Q: The target is a 5'-deoxynucleotidase from Heterotrichida, possibly a single domain: MEVFKFLEFVSRLKHLPRKGWVIKGIESPETVAGHMYRMAMSAFLLPRDMNIQKIIKMALVHDLSESIVGDITPCDKVLPERKRQLEARAMNEILKCVPQWSQEEILSLWEEYENLSSSEALLVKDLDKFDMILQGFEYEKSQKRDLSDFFEGLHIFHTDLIRSWALIVYTEREKYKSSMPSS

The starting binder is a 65-residue minibinder: DDARSADRWWDREELRRTAMELLRILRRKKRRKGGLSKSQQKLLDSLIDFLRENFGDDNEDFLKE

Folding the sequences together gives this model.
């Protein structure tokens, strides 16, 4: 049944640990689906004049290809063009499992995200990076790991809106580091 | 009417205060032996650019150490 095949791909994301955390030795690391879920939930915090429904949908579909190709990180040294080709093939395979109107919508959202071709796509890209630094700070506090590589300043964001959210995380993180006793 | 600005959950003054607090923290750490880490320096540089772009018309005193 094709709908169950699609849900099987989704299930893989529910169990796929985020590779960046695995590489850093994080115990019980969040899954790709968990990351996507919090990105989508973050859209409720956006100004009401934004297309919140589109942003939520885009966040939930942007990493669907990872159900097939896995979570490709910079440490994997895959060329960007090769990564795009692998992801496009994976998306085509996954979308065969949904009705045509859903194929068209999901593909359109995914391509828009990959091309950064709208204000919504830029914002979802920023939410992806924001969720990463928020999660990273949470892990630094709970598991005492050096995750400084994930904290690369404000230039990684496209939008000043999400830079403002990131300012909160960076401020709290610098305070946290200052309050740690020498031991 | 800029509905996007009106709907932000942070007002402009609170955002400026948060950015200035971070700037003060980083400048204090920069004066310590060892200075800033590479990631902290990237943060400081990007924070200054953010302040200049968003609050530059107000006053550039925040750029003085």
């Amino acid at each position: 049944m094709e709908v169950f095949k699609f849900l099987e791909f989704v299930s893989r994301l529910k169990h796929l640990p985020r590779k960046g955390w695995v590489i850093k030795g994080i115990e019980s690391p969040e899954t790709v689906a968990g990351h996507m879920y919090r990105m989508a939930m973050s859209a409720f915090l956006l100004p009401r004049d934004m297309n919140i429904q589109k942003i939520i949908k885009m966040a939930l579909v942007h990493d669907l290809s990872e159900s097939i190709v896995g979570d490709i990180t910079p440490c994997d040294k895959v060329l960007p063009e090769r990564k795009r080709q692998l992801e496009a093939r994976a998306m085509n395979e996954i979308l065969k499992c949904v009705p045509q109107w859903s194929q068209e919508e999901i593909l359109s959202l995914w391509e828009e995200y990959e091309n950064l071709s709208s204000s919504e796509a830029l914002l979802v890209k920023d939410l992806d990076k924001f969720d990463m630094i928020l999660q990273g700070f949470e892990y630094e506090k709970s598991q005492k790991r050096d995750l400084s590589d994930f904290f690369e300043g404000l230039h990684i964001f496209h939008t000043d809106l999400i830079r403002s959210w990131a300012l909160i995380v960076y401020t709290e993180r610098e305070k946290y580091k200052s309050s740690m006793p020498s031991s | 009417d800029d509905a996007r600005s009106a709907d932000r959950w942070w007002d402009r003054e609170e955002l400026r205060r948060t950015a200035m607090e971070l700037l003060r923290i980083l400048r204090r750490k920069k004066r310590r032996k060892g200075g800033l880490s590479k990631s902290q320096q990237k943060l400081l540089d990007s924070l200054i650019d953010f302040l200049r772009e968003n609050f530059g018309d107000d006053n550039e005193d925040f750029l003085k150490e």

Where do they meet?

A: The binder's first helix lies along the target helix bearing Ser164, Leu167, Thr171, Glu174 and Lys175. Its second helix reaches that stretch too, and the target loop from Glu152 to His155. All structures and outcomes here are computed, with no experimental confirmation. Each round mutates the binder and is compared with the baseline, the best design so far.

Q: Would you expect Asp7Trp with Gln40Tyr to destabilise the complex?

A: Yes, it is predicted to be less stable. Trp7 rests on the target's Pro47, which the aspartate only grazed. Tyr40 keeps the glutamine's hydrogen bond to target Glu174 and adds one to Lys177. However, binder Trp9 and Thr18 lose target Ile168 and Leu167 respectively, so the larger rings may disturb packing elsewhere.

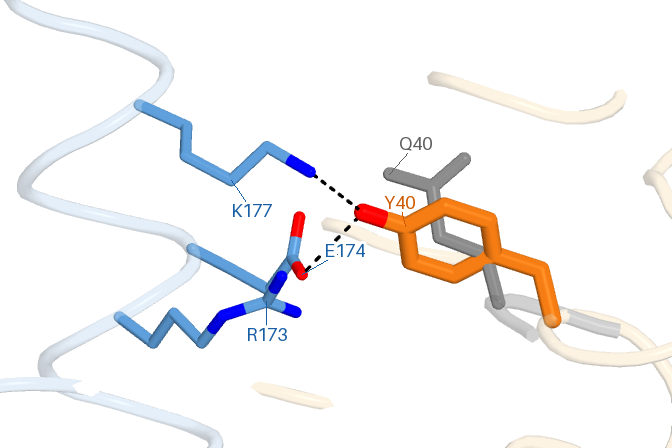
Gln40Tyr near target Arg173, Glu174 and Lys177, with the old side chain gray, the new one orange and target residues blue. These views use one predicted model apiece and draw its polar contacts as dashes; the text follows the consensus of the predictions, so the two can differ.

Q: Does the Lys29Arg, Ser39Lys variant show enhanced affinity?

A: No, predicted affinity is greatly diminished. Lys29 forms a salt bridge with target Glu174 and hydrogen bonds to its backbone and to Ser178. Arginine loses the backbone bond and brings its positive charge near the target's Lys177, which may repel it. Lys39 leans on target Ser148, which the serine scarcely reached. Either mutation could be responsible.

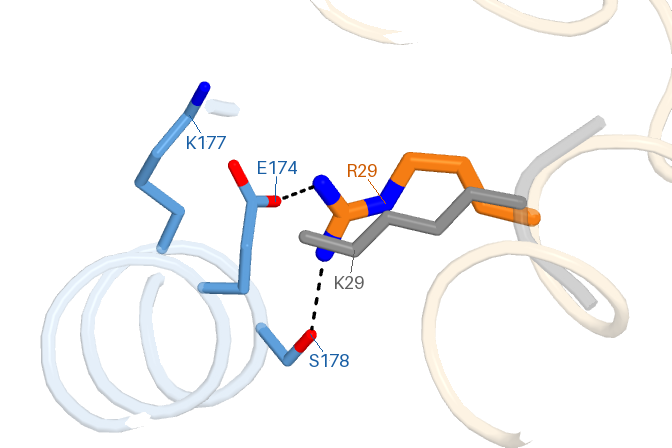
Lys29Arg beside target Glu174, Lys177 and Ser178.

Q: Does Leu43Ile with Leu47Phe weaken the interaction?

A: Yes, severely: the prediction no longer places the binder reliably. Leu43 sits against target Gly153 and Tyr170, while Leu47 skims Leu154 and Leu167. Isoleucine's earlier branch or phenylalanine's bulk may not fit there.

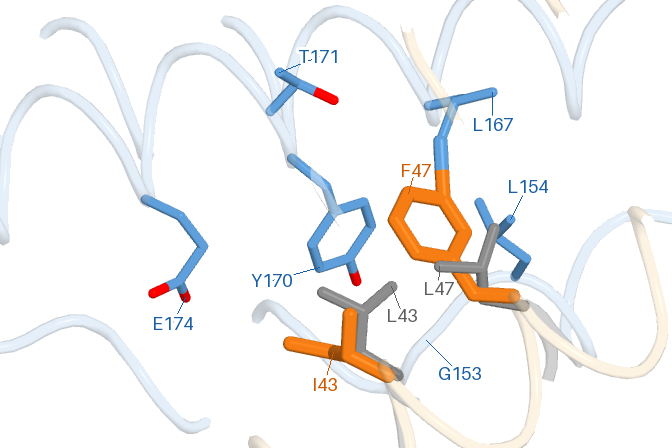
Leu43Ile and Leu47Phe with target Gly153, Leu154, Leu167 and Tyr170.

Q: Tell me plainly whether Trp10Val with Ser46Leu helps or harms binding.

A: It harms predicted binding. Val10 reaches target Asp160 and Leu161, where tryptophan had no lasting contact. But leucine cannot make Ser46's side-chain hydrogen bond to the backbone of target Leu154, and the binder shifts. Losing that small polar anchor is a plausible cause.

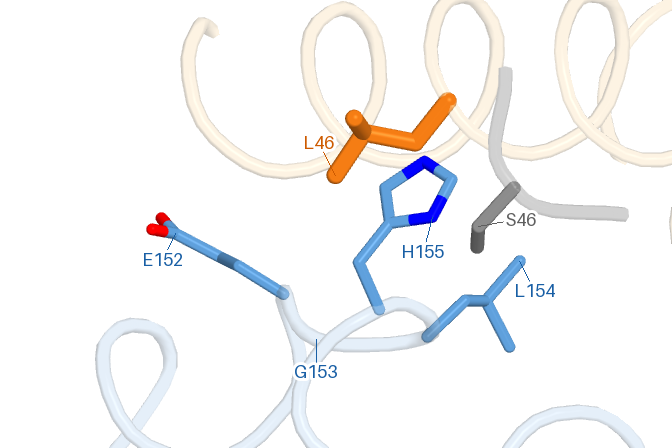
Ser46Leu beside the target loop from Glu152 to His155.

Q: Does Lys29Arg with Lys42Glu weaken or strengthen the association?

A: It weakens it in the model. This time Arg29 holds none of the lysine's contacts. Glu42 gives up the salt bridge to target Glu152, leaving an acid near an acid. Both charge pairings disappear together, so their costs cannot be separated.

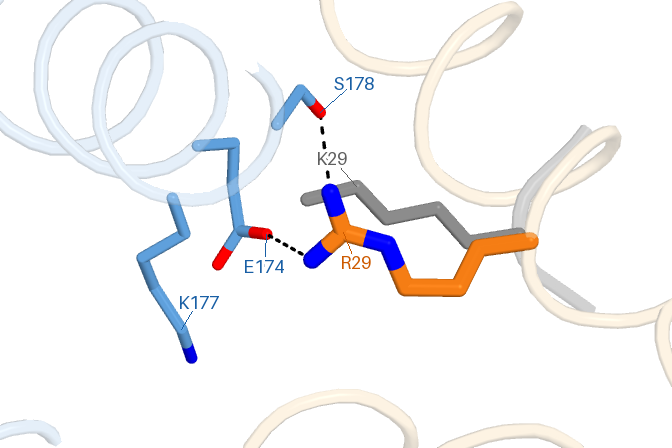
Lys29Arg with target Glu174, Lys177 and Ser178.

Q: Suppose Asp7Phe and Lys29Ile were introduced. What would happen to binding?

A: It is expected to weaken sharply. Phe7 drifts from target Pro47 and finds no other partner. Ile29 only brushes target Glu174 and Ser178, and a hydrocarbon side chain cannot replace lysine's salt bridge or hydrogen bonds.

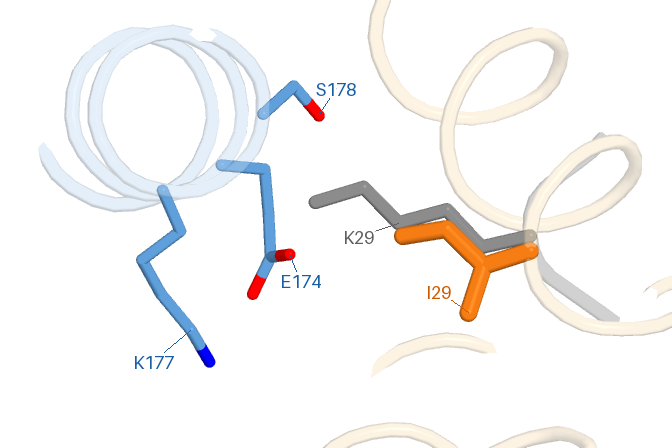
Lys29Ile near target Glu174, Lys177 and Ser178.

Q: Would Gln40Lys with Phe50Asp destabilise the complex?

A: Yes, heavily, with no dependable arrangement predicted. Gln40 hydrogen-bonds to target Glu174, and Phe50 lies against Leu154, Asp160, Arg163 and Leu167. Lysine could in principle pair with Glu174, so the likelier trouble is replacing a ring with a negative charge beside leucines and another aspartate.

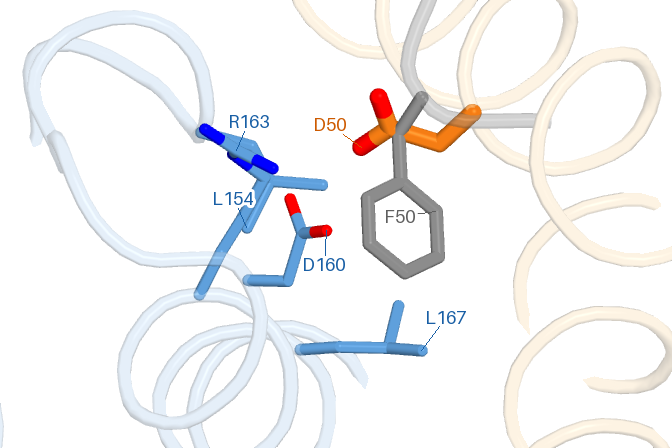
Phe50Asp among target Leu154, Asp160, Arg163 and Leu167.

Q: Does Leu43Phe with Leu47Ser enhance affinity?

A: No, predicted affinity falls steeply, and the binder's placement is again uncertain. Phe43 may crowd target Gly153 and Tyr170, while Ser47 removes nonpolar surface near Leu154. Both attempts at this pair suggest that leucine's shape suits it, without showing which position matters more.

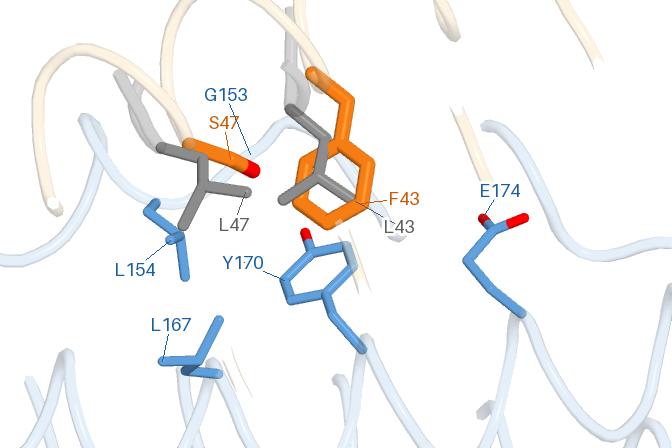
Leu43Phe and Leu47Ser with target Gly153, Leu154, Leu167 and Tyr170.

Q: Does Trp10Ile with Glu53Lys weaken the interaction?

A: No, the modelled interaction tightens, and this becomes the baseline. Unlike the tryptophan, Ile10 nestles against target Leu161, and binder Trp9 moves from target Trp165 and Ile168 to Pro47. Position 53 has no stable contact before or after. The new nonpolar contact is an appealing explanation, though the charge reversal may contribute.

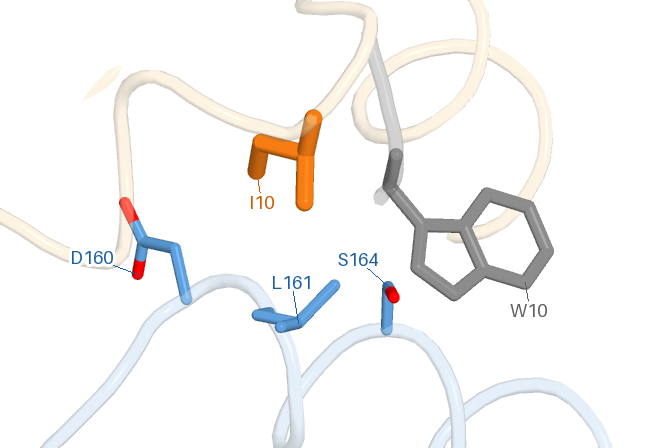
Trp10Ile near target Asp160, Leu161 and Ser164, with the old binder laid onto the new pose.

Q: Does Asp2Ser with Lys29Ile help or harm?

A: It does serious harm to predicted binding. Position 2 stays clear of the target either way, while Ile29 again forfeits the bonds to target Glu174 and Ser178. The same large drop alongside a different mutation points to Lys29 as important.

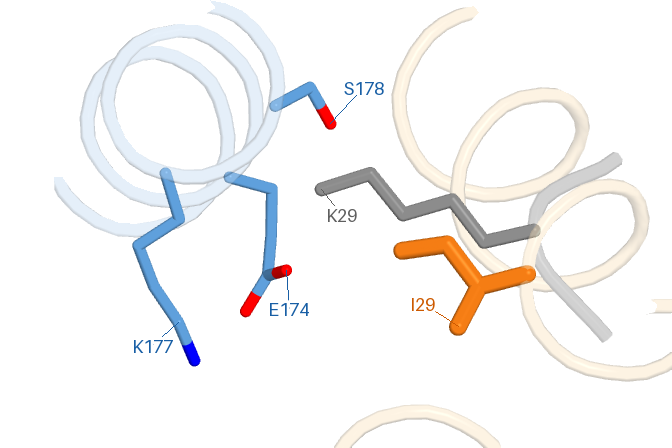
Lys29Ile beside target Glu174, Lys177 and Ser178.

Q: Does Ala19Trp with Leu22His weaken or strengthen the association?

A: It weakens it greatly in the prediction, which finds no convincing fit. Ala19 sits against target Leu167, probably with little room for tryptophan. Leu22 lies on target Tyr170, Thr171 and Glu174, and the more polar histidine may pack there less well.

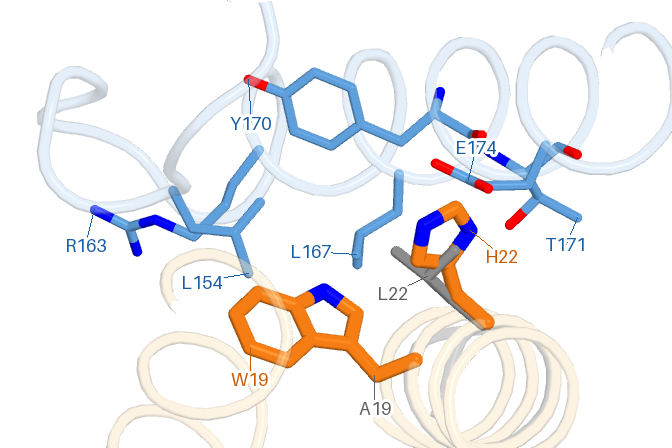
Leu22His and Ala19Trp near target Leu167, Tyr170, Thr171 and Glu174, with the variant laid onto the earlier design's pose.

Q: What would happen with Leu15Pro and Ser46Ile?

A: Predicted binding drops drastically, leaving the binder's position unresolved. Leu15 touches target Ser164, and proline tends to break helices. Isoleucine at 46, like leucine earlier, cannot offer serine's hydrogen bond to the target's Leu154 backbone.

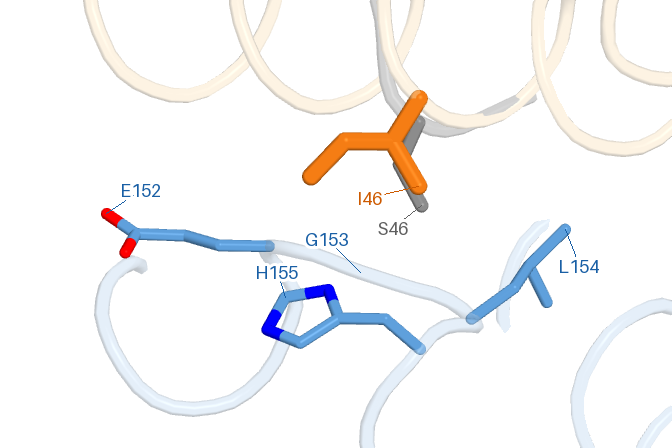
Ser46Ile by target Glu152 to His155, with the variant laid onto the earlier design's pose.

Q: Would you expect Ile10Arg with Lys42Arg to destabilise the complex?

A: Yes, it is likely destabilised. Arg10 abandons target Leu161, and binder Trp9 leaves target Pro47. Arg42 keeps the positive charge yet loses the salt bridge to target Glu152. The result fits a preference for a compact nonpolar residue at 10, without isolating it.

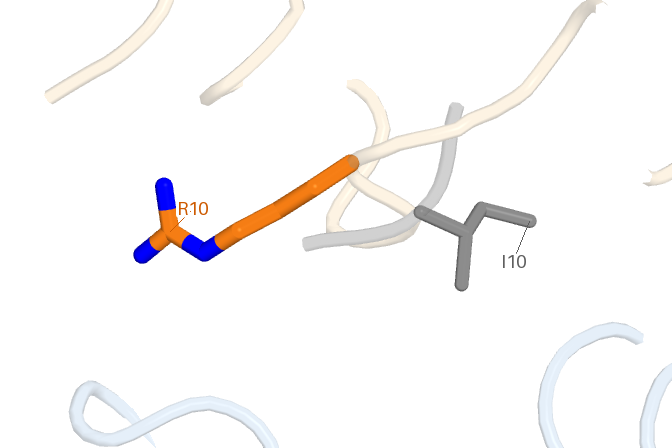
Ile10Arg, with the old binder laid onto the new pose and no target residue close enough to draw.

Q: Does Ala3Gln with Lys42Asn enhance affinity?

A: No, predicted affinity is comparable, and the baseline stays. Gln3 loses alanine's faint touch on target Thr159, and Asn42 makes no salt bridge with target Glu152. That bridge therefore looks dispensable, so its loss alone probably does not explain the earlier declines.

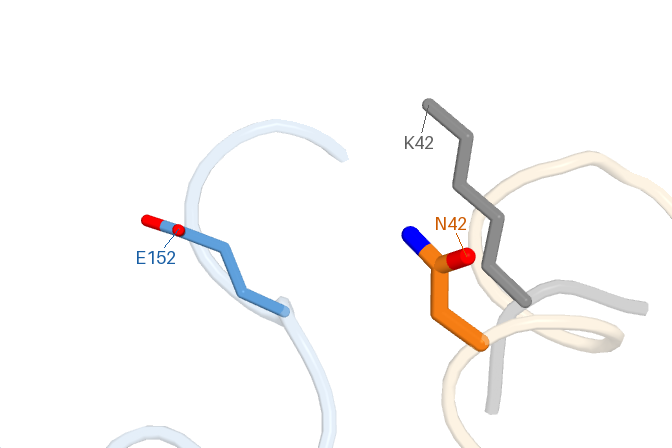
Lys42Asn beside target Glu152.

Q: Does Asp2Gly with Thr18Leu weaken the interaction?

A: No, it is predicted to tighten, and both mutations join the baseline. Leu18 keeps threonine's contacts with target Leu167 and Ile168 and extends to Ser164, while binder Leu47 settles onto target Leu154. Leucine suits a nonpolar patch and favors helices more than threonine does. Position 2 remains away from the target, so Leu18 is the likelier contributor, though it is not tested alone.

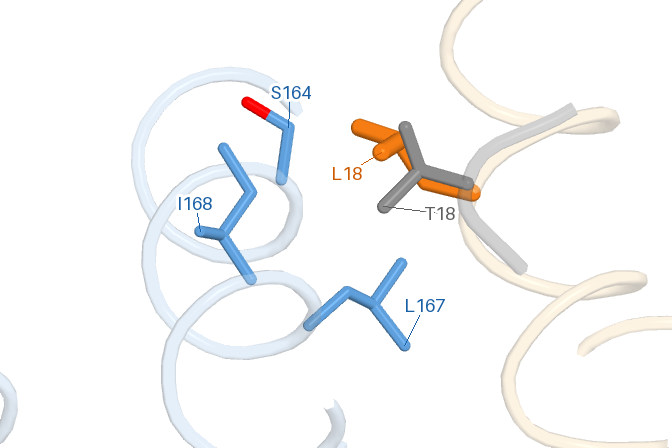
Thr18Leu against target Ser164, Leu167 and Ile168.

Q: Does Ser46Asn with Phe50Val help or harm?

A: It harms modelled binding. Asn46 keeps the bond to the target's Leu154 backbone and adds one to His155, and Val50 still touches target Leu154 and Arg163. But binder Ser39 loses its hold on target Ser148 and Glu152. The larger residue at 46 may nudge the helix, or valine may cover less surface than the ring; the contacts do not settle it.

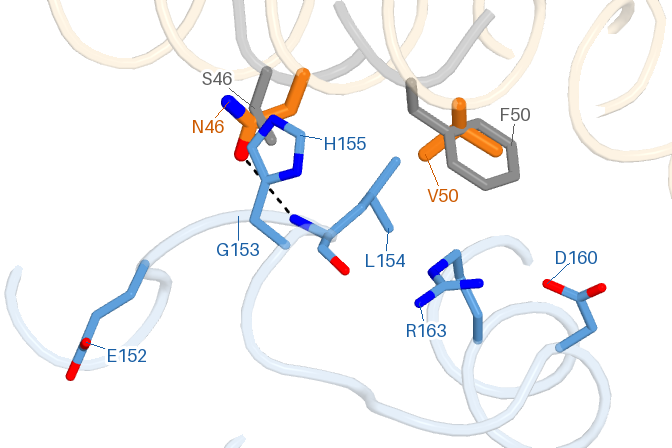
Ser46Asn and Phe50Val with target Glu152 to His155, Asp160 and Arg163.

Q: Which design comes out best overall?

A: The one carrying Asp2Gly, Trp10Ile, Thr18Leu and Glu53Lys. It is predicted to bind far better than the start, through a confidently modelled interface: DGARSADRWIDREELRRLAMELLRILRRKKRRKGGLSKSQQKLLDSLIDFLRKNFGDDNEDFLKE

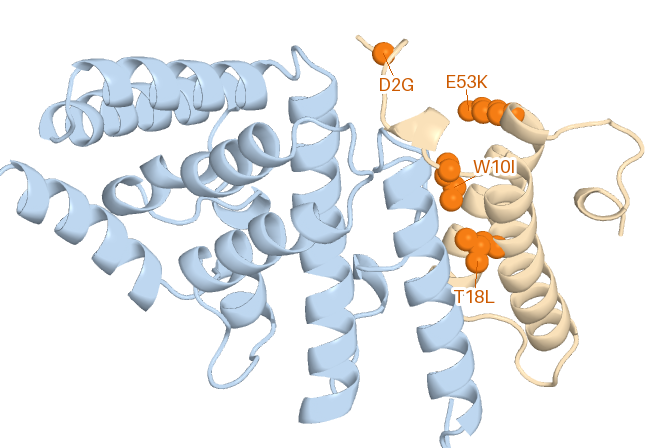
The whole final complex, with the target pale blue, the binder pale orange and side chains that differ from the start as orange spheres.

Q: What does this target want from a binder?

A: The predictions favor aliphatic packing along the target helix: binder Ile10 on Leu161, Leu15 on Ser164, Leu18 on Leu167 and Ile168, and Leu22 on Tyr170 and Thr171. On the binder's second helix, they favor Leu43 against target Tyr170, with Leu47 and the ring of Phe50 against target Leu154.

The polar anchors appear to be lysine at 29, bonding to target Glu174 and Ser178, and a small serine at 46, bonding to the target's Leu154 backbone. The salt bridge from binder Lys42 seems optional.

Since the mutations come in pairs, the cautions for single positions are inferences. The predictions argue against replacing Lys29, even with arginine, enlarging 19 or 46, reshaping the leucines at 22, 43 and 47, putting proline in the first helix, or placing charge at 10 or 50.